# Side-chain swaps in an antibody Fv against an OsmC/Ohr family protein

The target is an OsmC/Ohr family protein from Lactobacillales.

Target sequence: MKRIYHTEVVNDQGLKGAAYVKGNHELSVVTSSPTSIEAGTNPEQLIGLSWATCFNSTIEILLQNKGIKKKSRVDVHIDYCEDENTKEHFFEMKAYAAIDGLTNDEAAIYIDAAEKRCPVSKIIGDYPYASYEVVPYSE

Starting Fv, numbered sequentially along each chain: VH: QVQLVQSGAEVKKPGASVKVSCKAFGYTDDYPNLHWVRQAPGQGLEWVGWISLKSGKTNYAQKFQGRVTMTRDTSISTAYMELSRLRSDDTAVYYCAREYRRRNRFYIWGQGTMVTVSS VL: DIQMTQSPSSVSASVGDRVTIACRASESIYYGLNWYQQRPGKAPQLLIYAASTLKSGVPSRFSGSGSGTDFTLTINSLQPEDFATYYCQQQTARSATFGGGTKLEIK

A model of the two together, with the target as the first chain:
Amino acid sequence: MKRIYHTEVVNDQGLKGAAYVKGNHELSVVTSSPTSIEAGTNPEQLIGLSWATCFNSTIEILLQNKGIKKKSRVDVHIDYCEDENTKEHFFEMKAYAAIDGLTNDEAAIYIDAAEKRCPVSKIIGDYPYASYEVVPYSE
Amino acid sequence: QVQLVQSGAEVKKPGASVKVSCKAFGYTDDYPNLHWVRQAPGQGLEWVGWISLKSGKTNYAQKFQGRVTMTRDTSISTAYMELSRLRSDDTAVYYCAREYRRRNRFYIWGQGTMVTVSS
Amino acid sequence: DIQMTQSPSSVSASVGDRVTIACRASESIYYGLNWYQQRPGKAPQLLIYAASTLKSGVPSRFSGSGSGTDFTLTINSLQPEDFATYYCQQQTARSATFGGGTKLEIK
């Protein structure tokens, strides 16, 4: 096994303070409950950002490998949900991916391949409340 | 390339149970979720629930909660839907359908299984 | 749960006509709207997904449009094989919801 990159992230205040990357002048974000009026981020936003970034960067790599110079975009929608029968709480996670200048069928070739290769999508794996779709490109 | 073949028609009395099977042929790794949809004669489409073929996790429409059980046997590529305490208004064609790679639509449908509930 | 209101419930039309079918969601579903065609005695078949994308093999006389809550299926220049029932549909983790259907009949 070859390690390419290492990072360490910390939360010791939950939704009442900061989460941060270890090191000097590294990323630090303020956390707050998704239902609070206080400013801050939450697990929904953080996992959504993580998936959108990984998925879209993987699409870009696949396009570059084929010499295709077209823009791509991934929008991730995260809903915090409760199953009314079991009272289980979960995130429903939906990604909407697009490639400018391709038909949806052409774009699907790359988007489906990227979903397979993206490390965040591999972590999601067979999670039943996650889905993705190929949509028209828009700004 | 993927085909879904369902078990044959059933005639049942009120209060009985029915178990419908849906066998997949072809490569199914890209079709992780199986849904069941029913259609009463002359009526629209009604969703019953889904099963994750990988994890076995189920989710049922509220109307069917407590009466439906979905299972799968991955060794024979077959999924099952069992509906208990049958009523005459359960008379319908029951379809299985698979969604492609969690893309929230039913790409492949079984041929349907007619279940008739009559005295 | 999201309610899907489909109109009209039936349409009588002739070969060559243009037909428009509407579907409204009770809350925004973004582009998450599918259209299915069901011929008598057959399973439904996927026609359009993501509001406007035709499934491979579907004739170009079919088109879908809309986003958010209001969606339209249009059939240009009807053919004899297009006389069927059409359903719109959306899906969440908890449920899939179909419109009531639109039966397209030959005049």

Every structure and binding outcome here is computed, and none is measured.

## Step 1: VH Ser55→Pro

VH Ser55, in CDR-H2, only grazes target Asp126. If this swap were made, binding would probably be about the same, so the starting design remains the parent sequence, the best so far. Proline makes equally faint contact, which suggests little depends on this side chain.

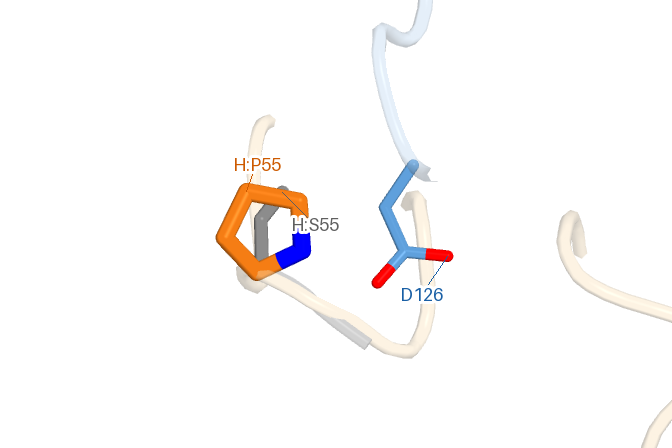
VH Ser55→Pro beside target Asp126, with the old side chain gray, the new one orange and the target blue. Throughout, dashed lines are the polar contacts of just the one model drawn; the discussion ignores those that don't recur across predictions.

## Step 2: VH Arg105→His and VL Ala93→Leu

VH Arg105, in CDR-H3, forms a salt bridge with target Glu133. VL Ala93, in CDR-L3, rests against target Glu92 and Tyr129, and its backbone hydrogen-bonds to that glutamate. Against the parent sequence, the pair is predicted to be roughly equivalent and is not kept.

Histidine gives up the salt bridge, while leucine retains alanine's contacts and also reaches target Ala130 and Ser131. The swaps may offset each other, or both may matter little.

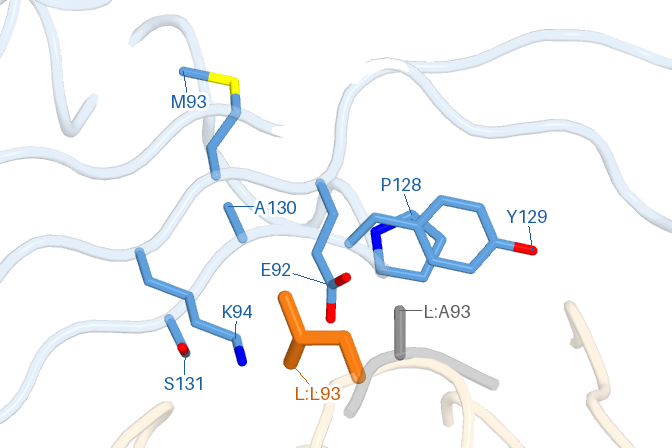
VL Ala93→Leu with target residues including Glu92, Tyr129, Ala130 and Ser131.

## Step 3: VL Tyr30→Ile

VL Tyr30, in CDR-L1, hydrogen-bonds to target Asp75 and lies against target His77 and Tyr96. Predicted affinity after the swap is reduced, so tyrosine stays.

The isoleucine cannot be placed reliably, leaving its contacts unknown. A branched side chain with no hydroxyl is plausibly a poor substitute for a flat ring beside these aromatic neighbors.

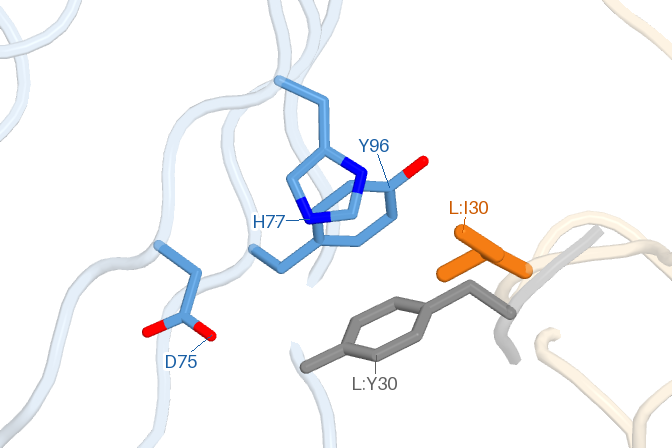
VL Tyr30→Ile with target Asp75, His77 and Tyr96.

## Step 4: VH Arg101→Tyr

Here the swap examined is in CDR-H3. VH Arg101 forms a salt bridge with target Glu115, hydrogen-bonds to target Tyr132 and the Asp112 backbone, and sits near the target's like-charged Lys116. Modelled binding is essentially unaffected, and the parent sequence stands.

Tyrosine only skims target Glu115, Gly125 and Tyr132. Relief from repulsion by the lysine may compensate for the lost bonds.

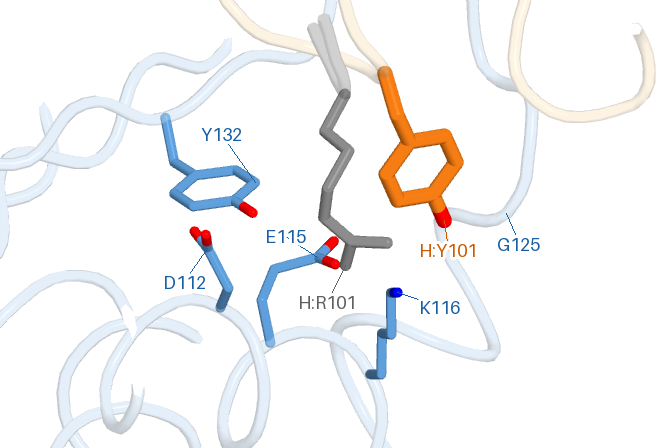
VH Arg101→Tyr among target Asp112, Glu115, Lys116, Gly125 and Tyr132.

## Step 5: VH Arg102→Asn and VL Arg94→Asn

VH Arg102, in CDR-H3, hydrogen-bonds to the target backbone at Gly125, Asp126 and Tyr127, and pairs backbone to backbone with target Tyr132. VL Arg94, in CDR-L3, leans on target Phe90. This variant's engagement with the target is expected to fade, and both swaps are dropped.

VH Asn102 keeps the Gly125 and Tyr132 bonds and adds one to target Glu115, but loses those to Asp126 and Tyr127. VL Asn94 makes only glancing contacts. Shorter reach is a likely cause, though neither swap is tested alone.

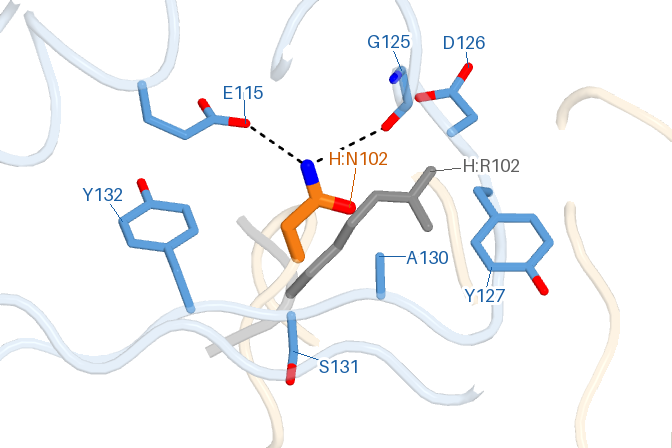
VH Arg102→Asn with target residues including Glu115, Gly125, Asp126, Tyr127 and Tyr132.

## Step 6: VH Lys57→Phe and VL Arg94→Ser

VH Lys57, in CDR-H2, forms a salt bridge with target Glu88 and lies along target Pro128 and Tyr129. VL Arg94 touches target Phe90. If both swaps were made, binding would be expected to improve, so this variant becomes the parent sequence.

Phenylalanine loses the salt bridge but still covers Pro128 and Tyr129, while serine has no lasting target contact. An aromatic ring may suit those two target rings better than lysine does, but the credit belongs to the pair.

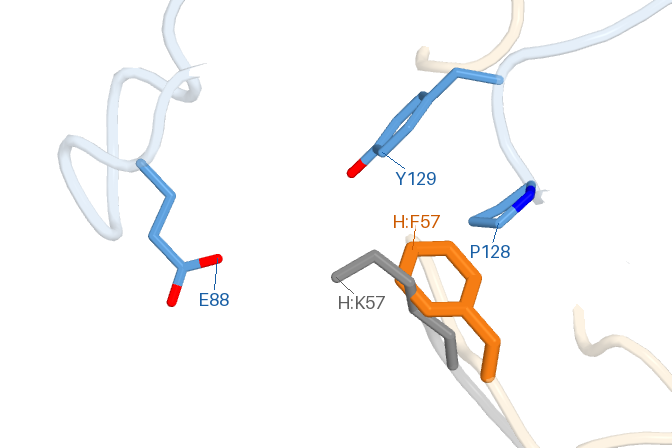
VH Lys57→Phe with target Glu88, Pro128 and Tyr129.

## Step 7: VL Ala93→Gly

VL Ala93 touches target Tyr129 and bonds through its backbone to target Glu92. Compared with the parent sequence, the glycine variant is predicted to be worse, so alanine stays.

Glycine holds neither interaction. Removing the methyl group probably costs a small nonpolar contact and loosens the loop that presents the hydrogen bond.

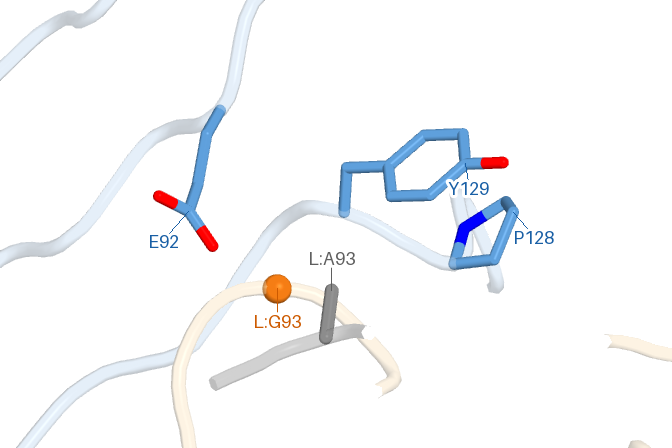
VL Ala93→Gly with target Glu92, Pro128 and Tyr129.

## Step 8: VH Arg105→Phe

VH Arg105 still pairs with target Glu133. Computed affinity after this swap is improved, and phenylalanine joins the parent sequence.

The ring has no persistent target contact, although VH Arg102 now settles against target Tyr132. Direct contacts do not explain the gain. A large nonpolar ring may support the shape of CDR-H3, and the salt bridge appears dispensable.

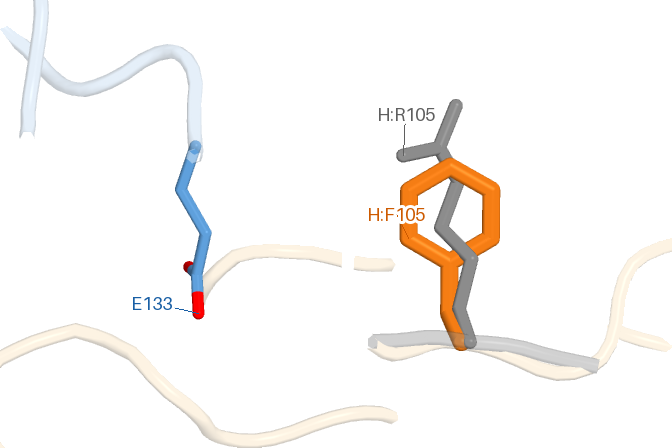
VH Arg105→Phe with target Glu133.

## Step 9: VL Gly32→Asn and VL Ser94→Arg

Here two swaps are examined together. VL Gly32, in CDR-L1, just brushes target Glu133, and VL Ser94 has no regular partner on the target. Predicted binding is enhanced, and both are carried forward.

VL Asn32 fits against target Lys94 and Tyr96 and hydrogen-bonds to both. The restored VL Arg94 meets target Phe90 and Tyr129 and forms a salt bridge with target Glu92. Both longer side chains seem to reach polar partners on the same target strand, though their contributions cannot be separated.

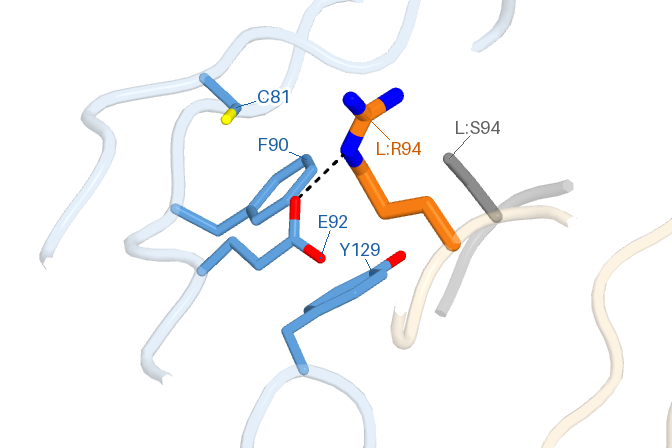
VL Ser94→Arg with target Cys81, Phe90, Glu92 and Tyr129.

## Step 10: VH Ser52→Gly and VL Tyr30→Ala

VH Ser52, in CDR-H2, hydrogen-bonds to target Asp126, and VL Tyr30 rests on target His77 and Tyr96. This variant's engagement is predicted to fade sharply, and neither swap is kept.

Glycine loses the hydrogen bond, alanine hardly reaches the two rings, and neighboring VL Tyr31 and Asn32 also lose some contact. Step 3 suggests that removing the tyrosine contributes, but the serine may matter too.

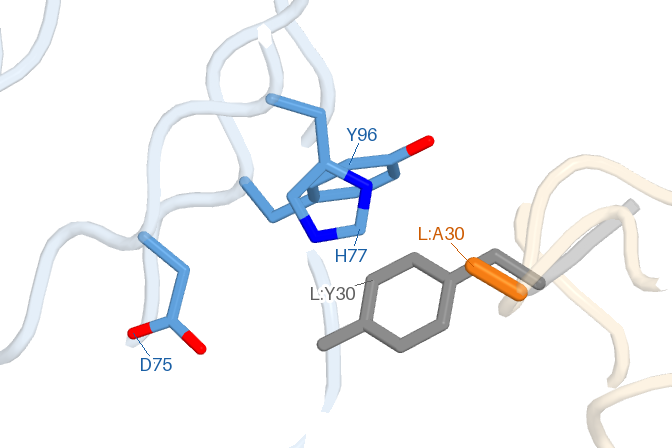
VL Tyr30→Ala with target Asp75, His77 and Tyr96.

## Step 11: VH Phe105→Asn

In the current parent sequence, VH Phe105 lightly touches target Glu133. If it were swapped for asparagine, modelled binding would be compromised, so phenylalanine remains.

Asparagine touches that glutamate just as lightly, and some contacts even appear elsewhere, so contacts do not account for the decline. The result fits a structural role for the ring.

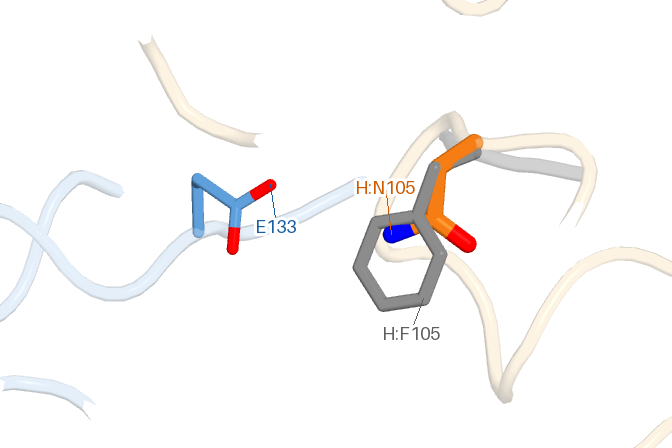
VH Phe105→Asn with target Glu133.

## Step 12: VH Lys54→Arg

VH Lys54, in CDR-H2, sits against target Asp126. Relative to the parent sequence, the arginine variant is computed to be about equivalent, and lysine is retained.

Arginine keeps the contact and adds a salt bridge to the aspartate. The cost of stripping water from both charges may cancel their attraction.

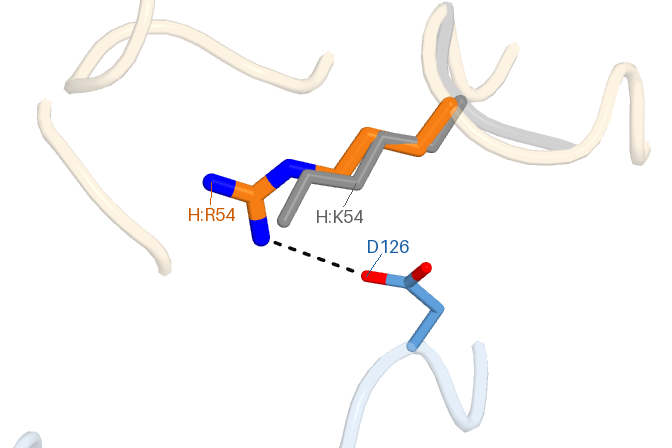
VH Lys54→Arg with target Asp126.

## Step 13: VH Arg101→Asp

VH Arg101 pairs with target Glu115 and hydrogen-bonds to target Tyr132 and the Asp112 backbone. Expected affinity after this charge reversal is reduced, and the parent sequence is unchanged.

Aspartate keeps a bond to Tyr132 and forms a salt bridge with target Lys116, but brings its negative charge close to Asp112 and Glu115. VH Tyr100 also loses its hydrogen bond to target Asp112. Since neutral tyrosine is tolerated in step 4, repulsion is a likelier cause than the absence of arginine.

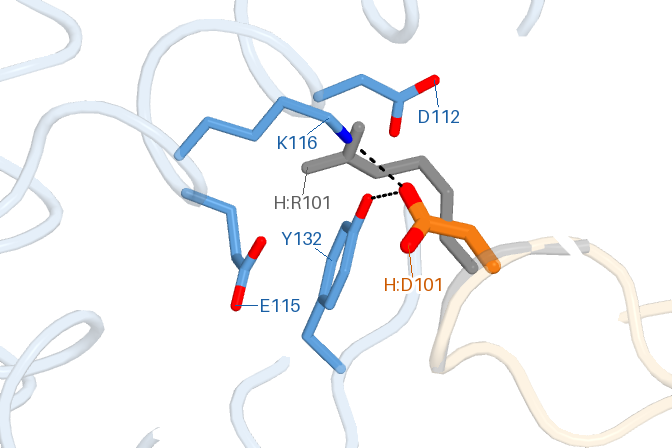
VH Arg101→Asp with target Asp112, Glu115, Lys116 and Tyr132.

## Step 14: VL Ala51→Ile

Here the swap falls in CDR-L2, where VL Ala51 has no sustained contact with the target. Predicted binding is enhanced by it, and isoleucine is kept.

Isoleucine also stays clear of the target. Elsewhere, VH Arg102, VH Phe105 and VL Tyr31 gain contact with target Tyr132, Glu133 and Tyr96 respectively, while VL Ala50 and Arg94 lose some. The added bulk may reposition the loops, an indirect effect that these contacts cannot establish.

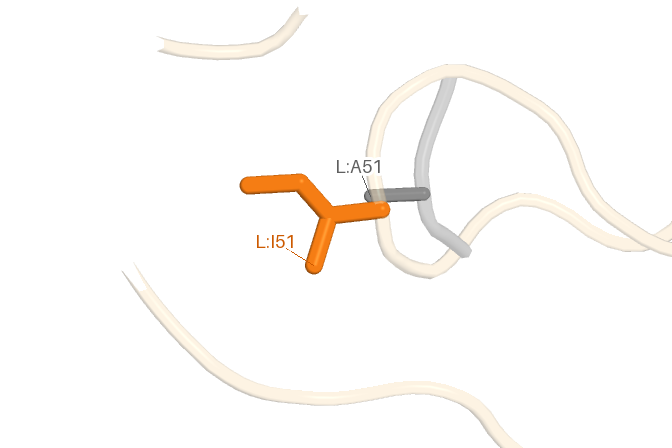
VL Ala51→Ile, with no target residue near enough to be drawn.

## The resulting design

The variant from step 14 is the best overall and is predicted to bind far better than the start. It carries VH Lys57→Phe, VH Arg105→Phe, VL Gly32→Asn and VL Ala51→Ile, with VL position 94 back at its original arginine.

Final sequence: VH: QVQLVQSGAEVKKPGASVKVSCKAFGYTDDYPNLHWVRQAPGQGLEWVGWISLKSGFTNYAQKFQGRVTMTRDTSISTAYMELSRLRSDDTAVYYCAREYRRRNFFYIWGQGTMVTVSS VL: DIQMTQSPSSVSASVGDRVTIACRASESIYYNLNWYQQRPGKAPQLLIYAISTLKSGVPSRFSGSGSGTDFTLTINSLQPEDFATYYCQQQTARSATFGGGTKLEIK

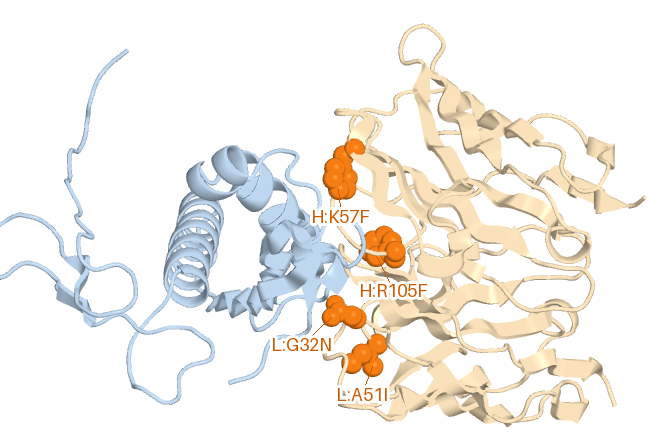
The final complex, with the target pale blue, the Fv pale orange and side chains that differ from the start as orange spheres.

## What this target wants from a binder

In the confidently modelled final interface, CDR-H3 arginines meet an acidic target surface. VH Arg101 pairs with Glu115, VH Arg102 with Asp126 and nearby backbone, and the untested VH Arg103 with Asp112 and Glu133. VH position 101 also accepts tyrosine.

The predictions favor tyrosine at VL 30, against target His77 and Tyr96, and alanine over glycine at VL 93. On the evidence of paired swaps only, they favor phenylalanine at VH 57 over target Pro128 and Tyr129, and asparagine at VL 32 beside target Lys94 and Tyr96. The same caveat applies to keeping the long arginines at VH 102 and VL 94 and the hydrogen-bonding serine at VH 52. Nonpolar bulk at VH 105 and VL 51 is favored too, perhaps as support for the loops.

The predictions argue against negative charge near target Asp112 and Glu115, and against removing the rings at VL 30 or VH 105. They also give little reason to add a salt bridge for its own sake: gaining one at VH 54 makes no clear difference, and trading one for phenylalanine at VH 105 helps.